Designing a nanobody against TsaB

How can a small protein grip a mostly helical surface where greasy side chains sit beside polar and charged ones? Covering the greasy groups releases water, but covering a polar group is costly unless it gains a new partner. That is the problem at this site on TsaB from Bacillota, a subunit of the tRNA threonylcarbamoyltransferase complex. All structures and binding changes here come from a computer model that judges predicted interfaces, and none is measured.

Target sequence: MLSLCMDSAYKNLIIGLYDENGLIDGIAFEAFKKQSETIFVELERLLKKNDLDYKDFDQIVITKGPGSYTGIRIAMTIAKVLSTQMGQTLKTISTMQLYAGKEEKANVILDARSSRVYAAYLENGKLIEGPKIITLDQGESFLKAHPAPVFGDAYLIGQQGQSSDYLKNFGDLLLDAQRVENKHTLTPEYLKSSEAYKA

Starting nanobody: QVQLQESGGGLVQAGGSLRLSCAASGNTDNILYMGWYRQAPGKEREFVAGILSILTFYADSVKGRFTISRDNAKNTVYLQMNSLKPEDTAVYYCAAQLEFSRFLYWGQGTQVTVSS

Modelled complex:
Amino acid sequence: MLSLCMDSAYKNLIIGLYDENGLIDGIAFEAFKKQSETIFVELERLLKKNDLDYKDFDQIVITKGPGSYTGIRIAMTIAKVLSTQMGQTLKTISTMQLYAGKEEKANVILDARSSRVYAAYLENGKLIEGPKIITLDQGESFLKAHPAPVFGDAYLIGQQGQSSDYLKNFGDLLLDAQRVENKHTLTPEYLKSSEAYKA
Amino acid sequence: QVQLQESGGGLVQAGGSLRLSCAASGNTDNILYMGWYRQAPGKEREFVAGILSILTFYADSVKGRFTISRDNAKNTVYLQMNSLKPEDTAVYYCAAQLEFSRFLYWGQGTQVTVSS
Repeated sequence: MLSLCMDSAYKNLIIGLYDENGLIDGIAFEAFKKQSETIFVELERLLKKNDLDYKDFDQIVITKGPGSYTGIRIAMTIAKVLSTQMGQTLKTISTMQLYAGKEEKANVILDARSSRVYAAYLENGKLIEGPKIITLDQGESFLKAHPAPVFGDAYLIGQQGQSSDYLKNFGDLLLDAQRVENKHTLTPEYLKSSEAYKA
Repeated sequence: QVQLQESGGGLVQAGGSLRLSCAASGNTDNILYMGWYRQAPGKEREFVAGILSILTFYADSVKGRFTISRDNAKNTVYLQMNSLKPEDTAVYYCAAQLEFSRFLYWGQGTQVTVSS
């Protein structure tokens, strides 16, 4: 089982190549508004380095959101094209799952702009509450309801967060990824209905 | 609102070569994916080769013989077809997909006939 995993939904670019033994190779770094410029170069480099072709992968796993609508669509468009043309199984996870990994209990806070955050509470990689948009002043009550470590940009709600190991987390979540039955209808998990007109 | 025009088809003997071109016009700024497909008589249209930005990928039946390339300045994609076989005979179609769209735009097709 060979898996290609990609996340471009938030501030980072994450690409991981996995087999049955775990991570083969990957990247995880802040690409910040440069994911579309960077993802193609890094995919080419990683596959060349590891002597792999796109047809060698059995499945492609991406984050579906929440996050930047444009950012989510970068990895999603690549995954849709490859899986449709090359026949891989397409699967998704939530961005919040990627940031939490398989932590027994986790909160994830990501910047949703305009004094808002995406918030979620997870247990062992499963979404229990969220993802949802809350205001910054609602952050304290969200965390009080879900006592657990905070991942992502916890500073937005006055907390010290924990770092995520994205490449490990993506690998740990492969069995939890949801198969996309109709690739043509797959769209980003977009929680802000009017954001495109105001940005 | 993208228009695709294929050219370069024709009749060639087995073992020969052809180069197909597909020129895109209209709202081309957001074209991310371009590909070549083919349809033999009585068969479904099948994938041949694709280019997604700088990434290239091929159907197994043509790997090693066909090369896709793209000239972004001319909004044109090429299919270099070498070592042609009679089973490569088909109408070849160019397709394009814009960023963030689930729909393909199609050209009208160009006939390639490989004689034994």

Numbering runs sequentially along each chain, without antibody-specific conventions. Swapped residues always belong to the binder, and the residues they touch belong to the target. Each variant is built from and compared with the baseline, the best design up to that point.

1. The binder's Tyr33, in CDR1, rests on the target's Val81, while Tyr58, in CDR2, grazes Met86. Does Y33I/Y58T reduce binding to the target? Prediction: Yes, it reduces it. The model cannot place the variant reliably, so its contacts are unknown. Losing the broad ring over Val81 may matter, but either swap could be responsible.

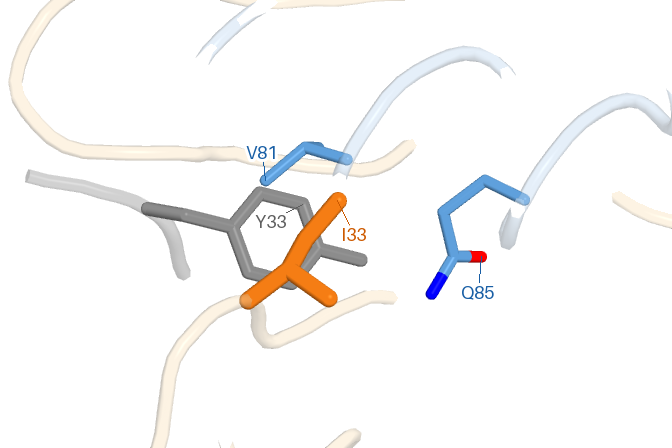
Y33I near the target's Val81 and Gln85, with the old side chain gray, the new one orange and target residues blue, as in all close-ups. Each close-up shows one of several predicted models, with close polar atoms joined by dashes; the text follows the consensus of the predictions, so the two can differ.

2. Phe57, in CDR2, lies against the target's Leu82, Gln85 and Met86, and Arg102, in CDR3, brushes His184 and Thr185. Does the F57G/R102Q variant hold on to the target more tightly? Prediction: Seemingly not; its grip loosens. No trustworthy pose emerges. Glycine leaves nothing to cover the largely nonpolar patch under the ring, making it the likelier culprit.

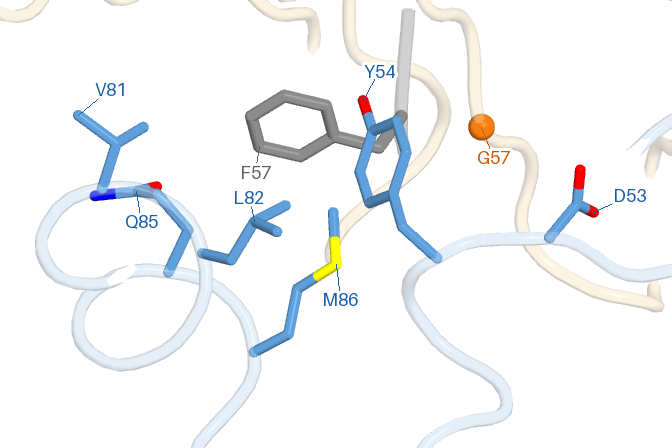
F57G with the target's Tyr54, Val81, Leu82, Gln85 and Met86.

3. In CDR3, Phe100 leans on the target's Arg73, and Arg102 only skims His184 and Thr185. Should F100L/R102S be considered a downgrade from the baseline? Prediction: No, an upgrade, and it becomes the baseline. Leu100 touches Arg73, Met76 and Thr77, and its backbone hydrogen-bonds to Lys80. Ser102 sits against His184 and hydrogen-bonds to it. The binder's Glu99 also gains a salt bridge with Arg73 and its Phe47 reaches Met86, although its Ile54 leaves Glu44. Smaller side chains may let the loop settle closer.

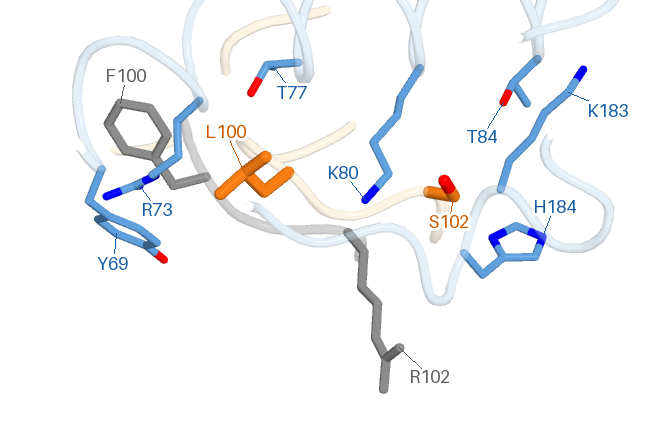
F100L/R102S with the target's Arg73, Thr77, Lys80 and His184.

4. In CDR2, Leu52 nestles against the target's Phe40, Ile78 and Val81, and Ser53 touches Phe40. Is L52I/S53N likely to make the binder stickier toward the target? Prediction: Yes, likely stickier, and both swaps carry forward. Ile52 and Asn53 keep the same partners, while the binder's Glu99 now also packs against Arg73. The contacts explain little, so a subtly better fit is only a guess.

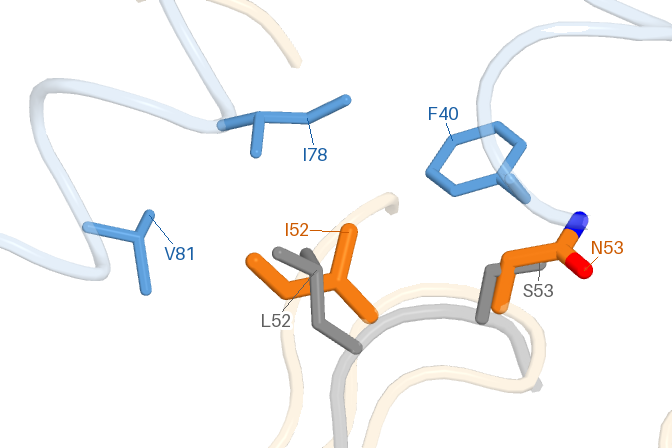
L52I/S53N with the target's Phe40, Ile78 and Val81.

5. Leu55, in CDR2, contacts the target's Phe40 and Tyr54, while Phe57 spans Val81, Leu82, Gln85 and Met86. If L55V/F57P were made, would binding suffer? Prediction: Yes, it would suffer badly. The model finds no convincing pose. Valine has less reach than leucine, and proline both removes the aromatic ring and constrains the backbone, so neighboring hydrophobic contacts may fail together.

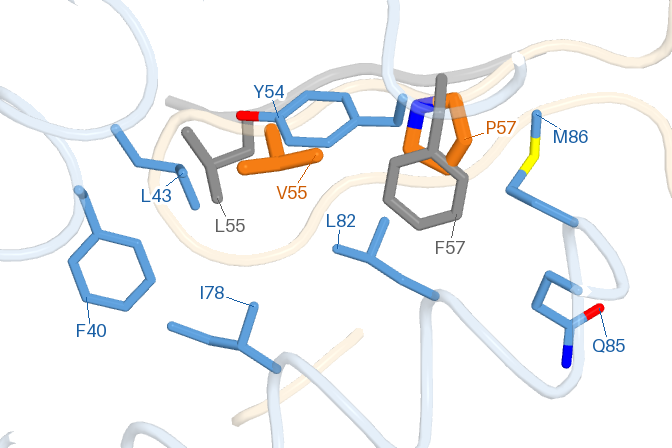
L55V/F57P overlaid on the baseline pose, near the target's Phe40, Tyr54, Leu82, Gln85 and Met86.

6. Thr56, in CDR2, barely reaches the target's Tyr54, and Ser102 rests on His184. What happens to binding in the T56Y/S102Q variant? Prediction: It likely goes down. Tyr56 still only grazes Tyr54, so its bulk buys nothing evident. Gln102 stays against His184 and hydrogen-bonds to its backbone. These contacts do not explain the decline.

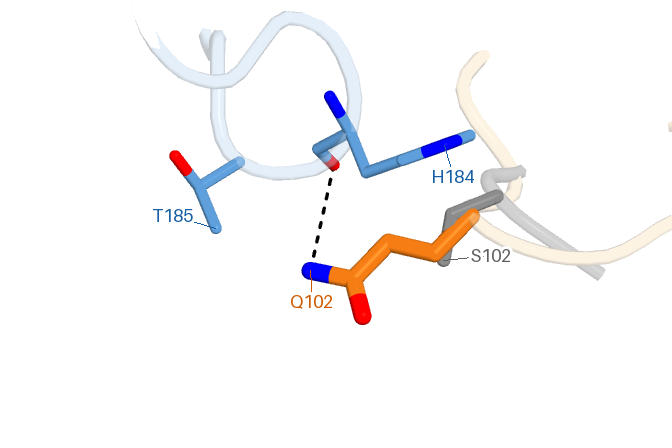
S102Q with the target's His184 and Thr185.

7. Leu55 sits on the target's Phe40 and Tyr54, and Phe57 covers Val81, Leu82, Gln85 and Met86. Does L55G/F57L reduce binding to the target? Prediction: Yes, it reduces it sharply. The variant has no dependable pose. Glycine removes one greasy side chain and leucine shrinks the other, probably leaving too little nonpolar surface to anchor CDR2.

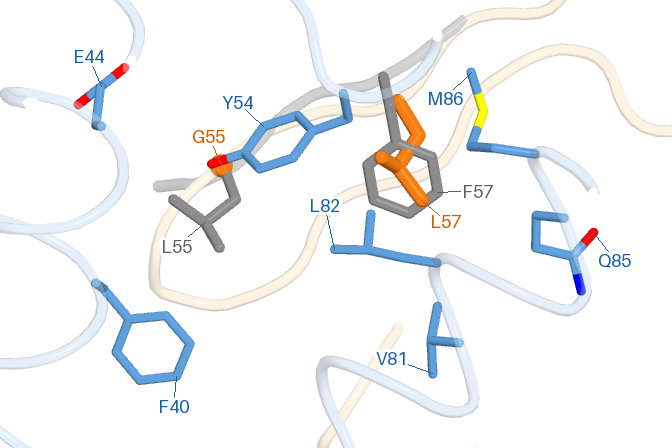
L55G/F57L overlaid on the baseline pose, near the target's Phe40, Tyr54, Val81, Leu82, Gln85 and Met86.

8. Ile52 fits against the target's Phe40, Ile78 and Val81, while Ile54, also in CDR2, meets Phe40, Val41 and Glu44. Does the I52W/I54K variant hold on more tightly? Prediction: Seemingly not; its grip loosens greatly. The model cannot settle on a placement. Tryptophan may be too big for the space, and lysine, though it could pair with Glu44, brings charge to a partly greasy spot.

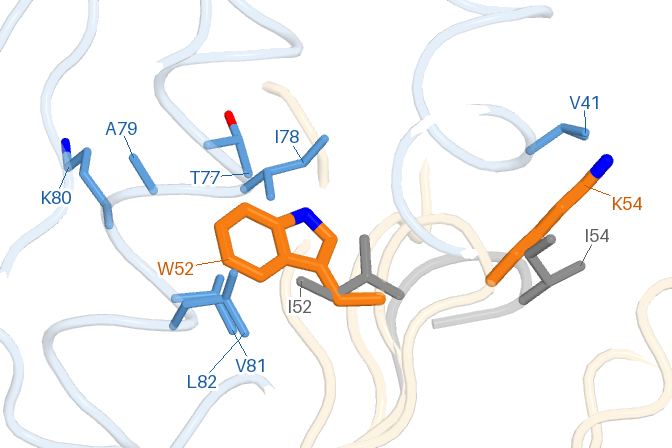
I52W/I54K overlaid on the baseline pose, near the target's Val41, Ile78, Val81 and Leu82.

9. Leu32, in CDR1, touches the target's Thr77, and Asn53 lies on Phe40. Is L32V/N53G a downgrade from the baseline? Prediction: Yes, a downgrade. Val32 keeps Thr77, but Gly53 hardly reaches Phe40. The binder's Leu100 also loses a backbone hydrogen bond that it makes to Thr77 in this baseline. Thinner packing and a more flexible CDR2 could both contribute.

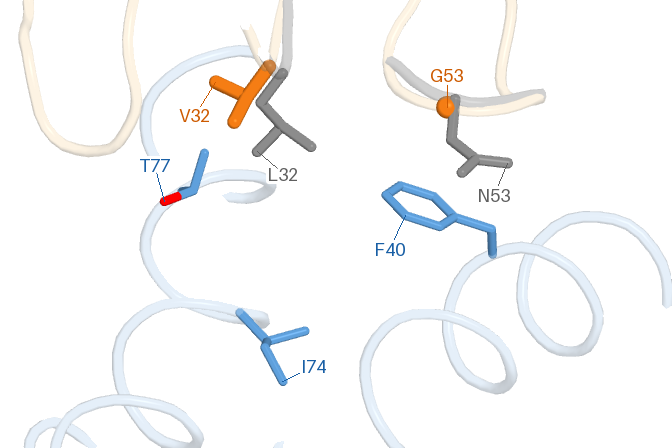
L32V/N53G with the target's Phe40, Ile74 and Thr77.

10. Leu55 packs against the target's Phe40 and Tyr54, while Tyr58 just brushes Met86. Is L55N/Y58I likely to make the binder stickier? Prediction: No, likely less sticky. The binder docks differently, with Asn55 hydrogen-bonding to Arg73 and Ile58 making no consistent contact. A polar amide is plausibly a poor substitute for leucine beside aromatic rings, though the swap at 58 may share the blame.

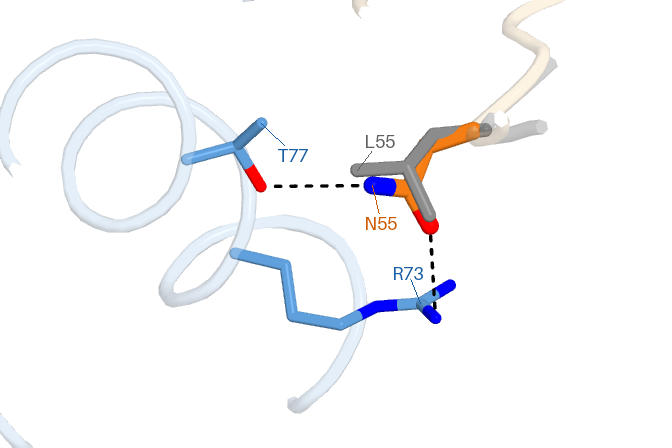
L55N near the target's Arg73 and Thr77, with the baseline overlaid on the variant's pose.

11. Ile52 touches the target's Phe40, Ile78 and Val81, and Leu55 touches Phe40 and Tyr54. If I52L/L55I were made, would binding suffer? Prediction: No, it would hold about steady, and the baseline stays. Leu52 keeps Ile78 and Val81 but loses Phe40, while Ile55 adds Leu43 and Glu44 to the old partners. Both swaps preserve size and greasiness, and their small effects may cancel.

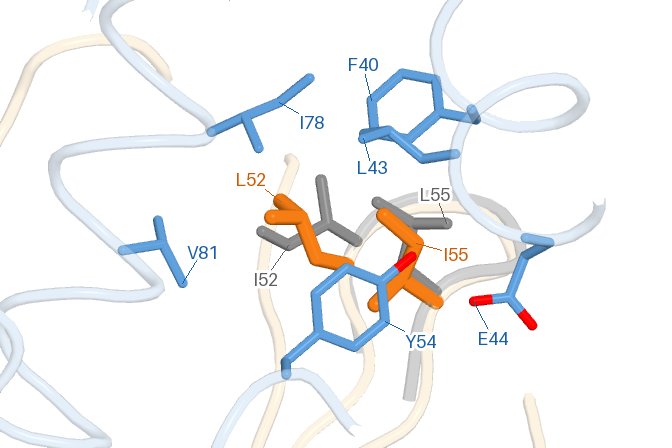
I52L/L55I with the target's Phe40, Leu43, Glu44, Tyr54, Ile78 and Val81.

12. Asn53 and Leu55 both lean on the target's Phe40, with Leu55 also reaching Tyr54. What happens to binding in the N53Y/L55V variant? Prediction: It likely goes down steeply. No credible pose is found. Tyrosine may crowd Phe40 while valine falls short of it. Both variants with Val55 so far fare very poorly, but each carries another swap.

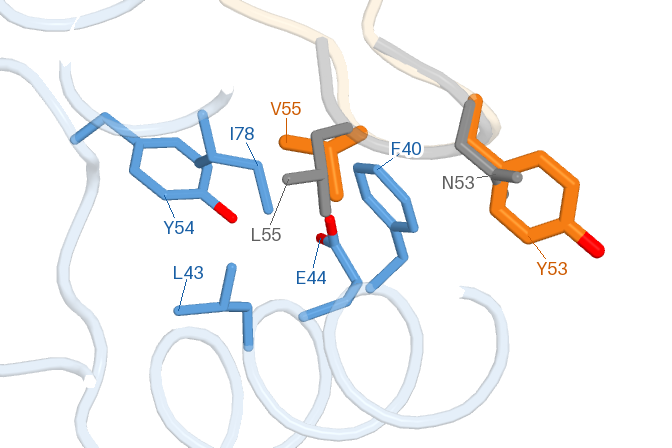
N53Y/L55V with the target's Phe40, Leu43, Glu44, Tyr54 and Ile78.

13. Leu55 contacts the target's Phe40 and Tyr54, and Thr56 skims Tyr54. Does L55M/T56M reduce binding to the target? Prediction: No, binding roughly holds, and the baseline is unchanged. Met55 keeps both rings and extends to Ile78 and Leu82, while Met56 only grazes Glu44 and Tyr54. Methionine seems to suit the greasy site at 55, though its flexibility may offset the extra reach.

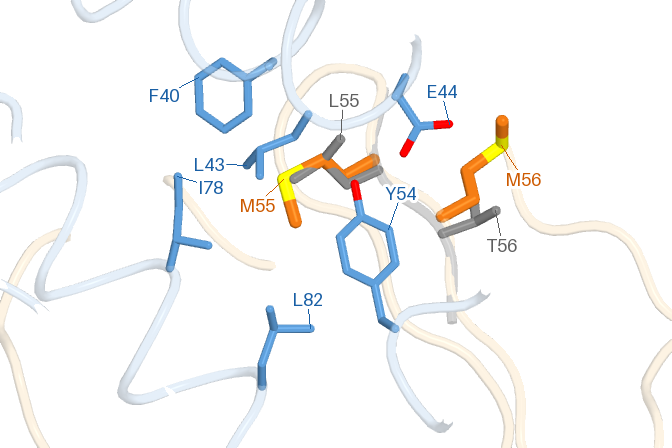
L55M/T56M with the target's Phe40, Glu44, Tyr54, Ile78 and Leu82.

14. Asn53 rests on the target's Phe40, and Phe57 on Val81, Leu82, Gln85 and Met86. Does the N53V/F57V variant hold on more tightly? Prediction: Seemingly not; its grip is far looser. The binder shifts to another pose, putting Val53 on Thr77 and Val57 on Ser36. Valine is hydrophobic but probably too small to replace the ring that helps hold the original arrangement.

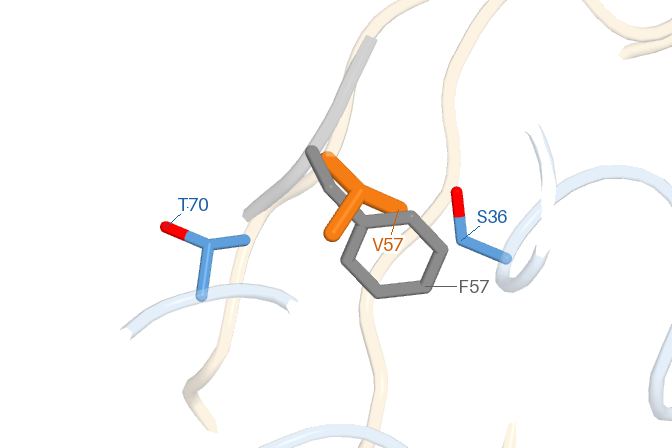
F57V near the target's Ser36 and Thr70, with the baseline overlaid on the variant's pose.

15. Tyr33 lies on the target's Val81, while Glu99, in CDR3, packs against Arg73 and forms a salt bridge with it. Should Y33F/E99D count as a downgrade? Prediction: Yes, a downgrade. Phe33 touches Val81 and Gln85, but Asp99 scarcely reaches Arg73. The binder's Ile52 trades Ile78 for Leu82, and its Leu100 loses the backbone hydrogen bond to Thr77. Aspartate appears too short for the salt bridge, although the missing tyrosine hydroxyl may also matter.

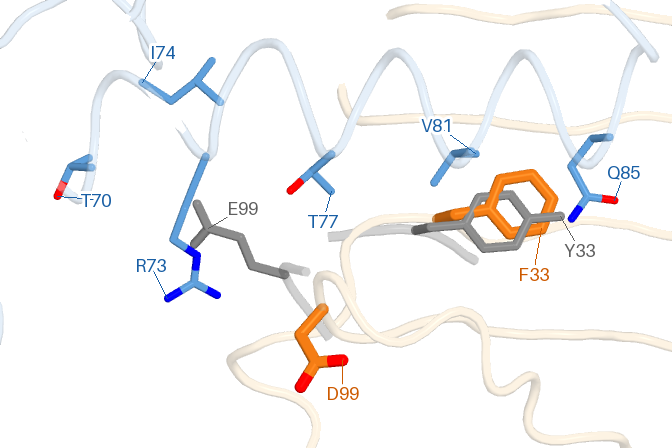
Y33F/E99D with the target's Arg73, Thr77, Val81 and Gln85.

16. Leu55 meets the target's Phe40 and Tyr54. Leu100 contacts Arg73, Met76 and Pro188, and its backbone hydrogen-bonds to Thr77. Is L55I/L100G likely to make the binder stickier? Prediction: Yes, likely stickier, and it becomes the baseline. Ile55 adds Glu44, and the binder's Phe57 gains Tyr54. Yet Gly100 barely touches Arg73, and the binder's Glu99 stops packing against it. The contacts do not fully explain the gain. CDR2 may seat better with less bulk in CDR3, but neither swap is tested alone.

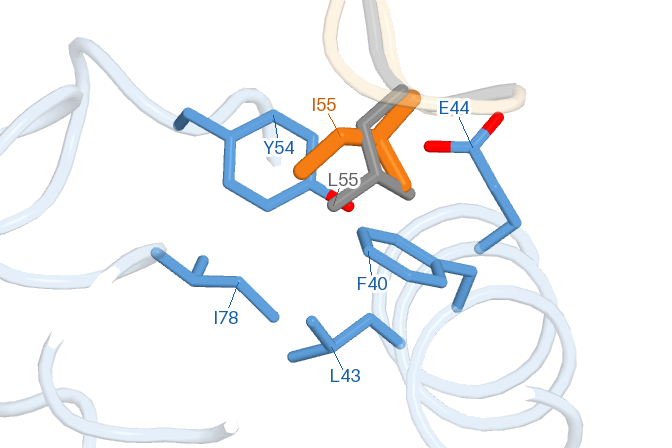
L55I with the target's Phe40, Leu43, Glu44, Tyr54 and Ile78.

17. Leu32 touches the target's Thr77, and Ile54 lies against Phe40, Val41 and Glu44. If L32F/I54T were made, would binding suffer? Prediction: No, it would stay about level, and the baseline is kept. The pose changes, with Phe32 on Tyr54, Ile78, Val81 and Leu82, and Thr54 lacking a stable partner. The new ring may compensate by occupying the greasy patch, so this says little about either swap in the original pose.

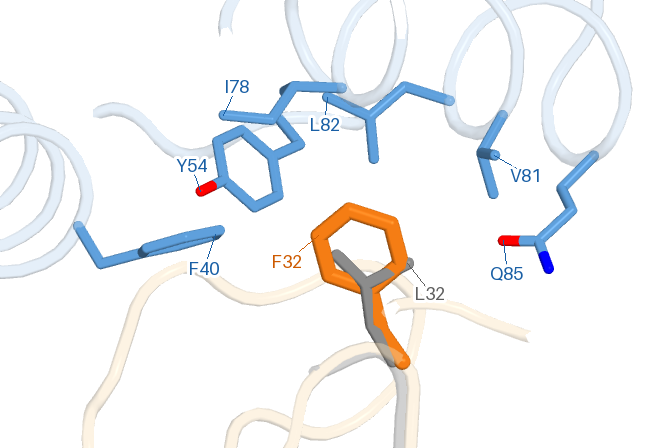
L32F near the target's Tyr54, Ile78, Val81 and Leu82, with the baseline overlaid on the variant's pose.

18. Tyr33 contacts the target's Val81 and Gln85, and Phe57 covers Tyr54, Leu82, Gln85 and Met86. What happens to binding in the Y33F/F57L variant? Prediction: It likely goes down a great deal. Phe33 keeps only Val81, and Leu57 only Tyr54 and Leu82. The binder's Leu32 gains Phe40 and its Gly100 gains a backbone hydrogen bond to Thr77, but these apparently cannot make up for the packing lost at Gln85 and Met86.

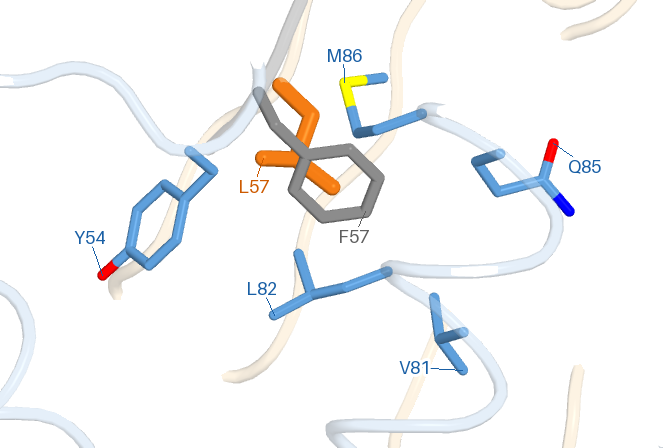
F57L with the target's Tyr54, Val81, Leu82, Gln85 and Met86.

The best design overall is variant 16, which differs from the start by L52I/S53N/L55I/F100G/R102S. It is predicted to bind far better than the starting nanobody, with moderate confidence in the modelled interface.

Final sequence: QVQLQESGGGLVQAGGSLRLSCAASGNTDNILYMGWYRQAPGKEREFVAGIINIITFYADSVKGRFTISRDNAKNTVYLQMNSLKPEDTAVYYCAAQLEGSSFLYWGQGTQVTVSS

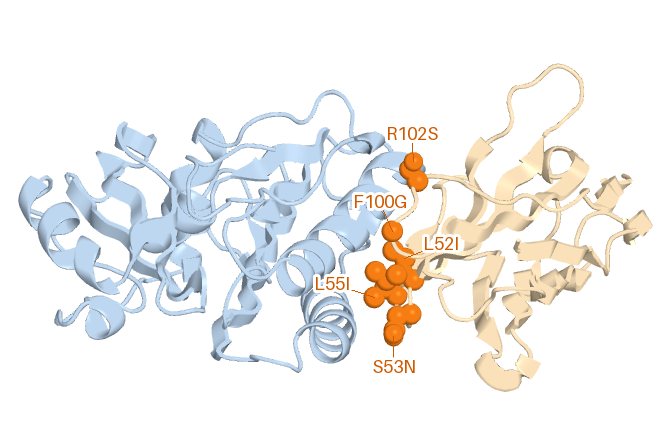
The final complex, with the target pale blue, the binder pale orange and side chains that differ from the start as orange spheres.

What does this target want from a binder? The predictions favor a hydrophobic CDR2 over the target's Phe40, Tyr54, Val81, Leu82 and Met86. That means isoleucine or leucine at binder position 52, isoleucine at 54, and isoleucine, leucine or methionine at 55, with a modest side chain such as asparagine at 53. They favor keeping Phe57 and Tyr33, since every variant replacing either fares worse.

Around this core, the binder's framework Tyr37 hydrogen-bonds to the target's Gln85, its Phe47 packs against Gln85 and Met86, and its Lys63 pairs with Asp53, though none of these positions is varied. In CDR3, the predictions favor glutamate over aspartate at 99 and small residues at 100 and 102. They discourage bulky aromatics at 52 and 53, lysine at 54, and short or polar side chains at 55. Because the swaps all come in pairs, each preference remains an inference.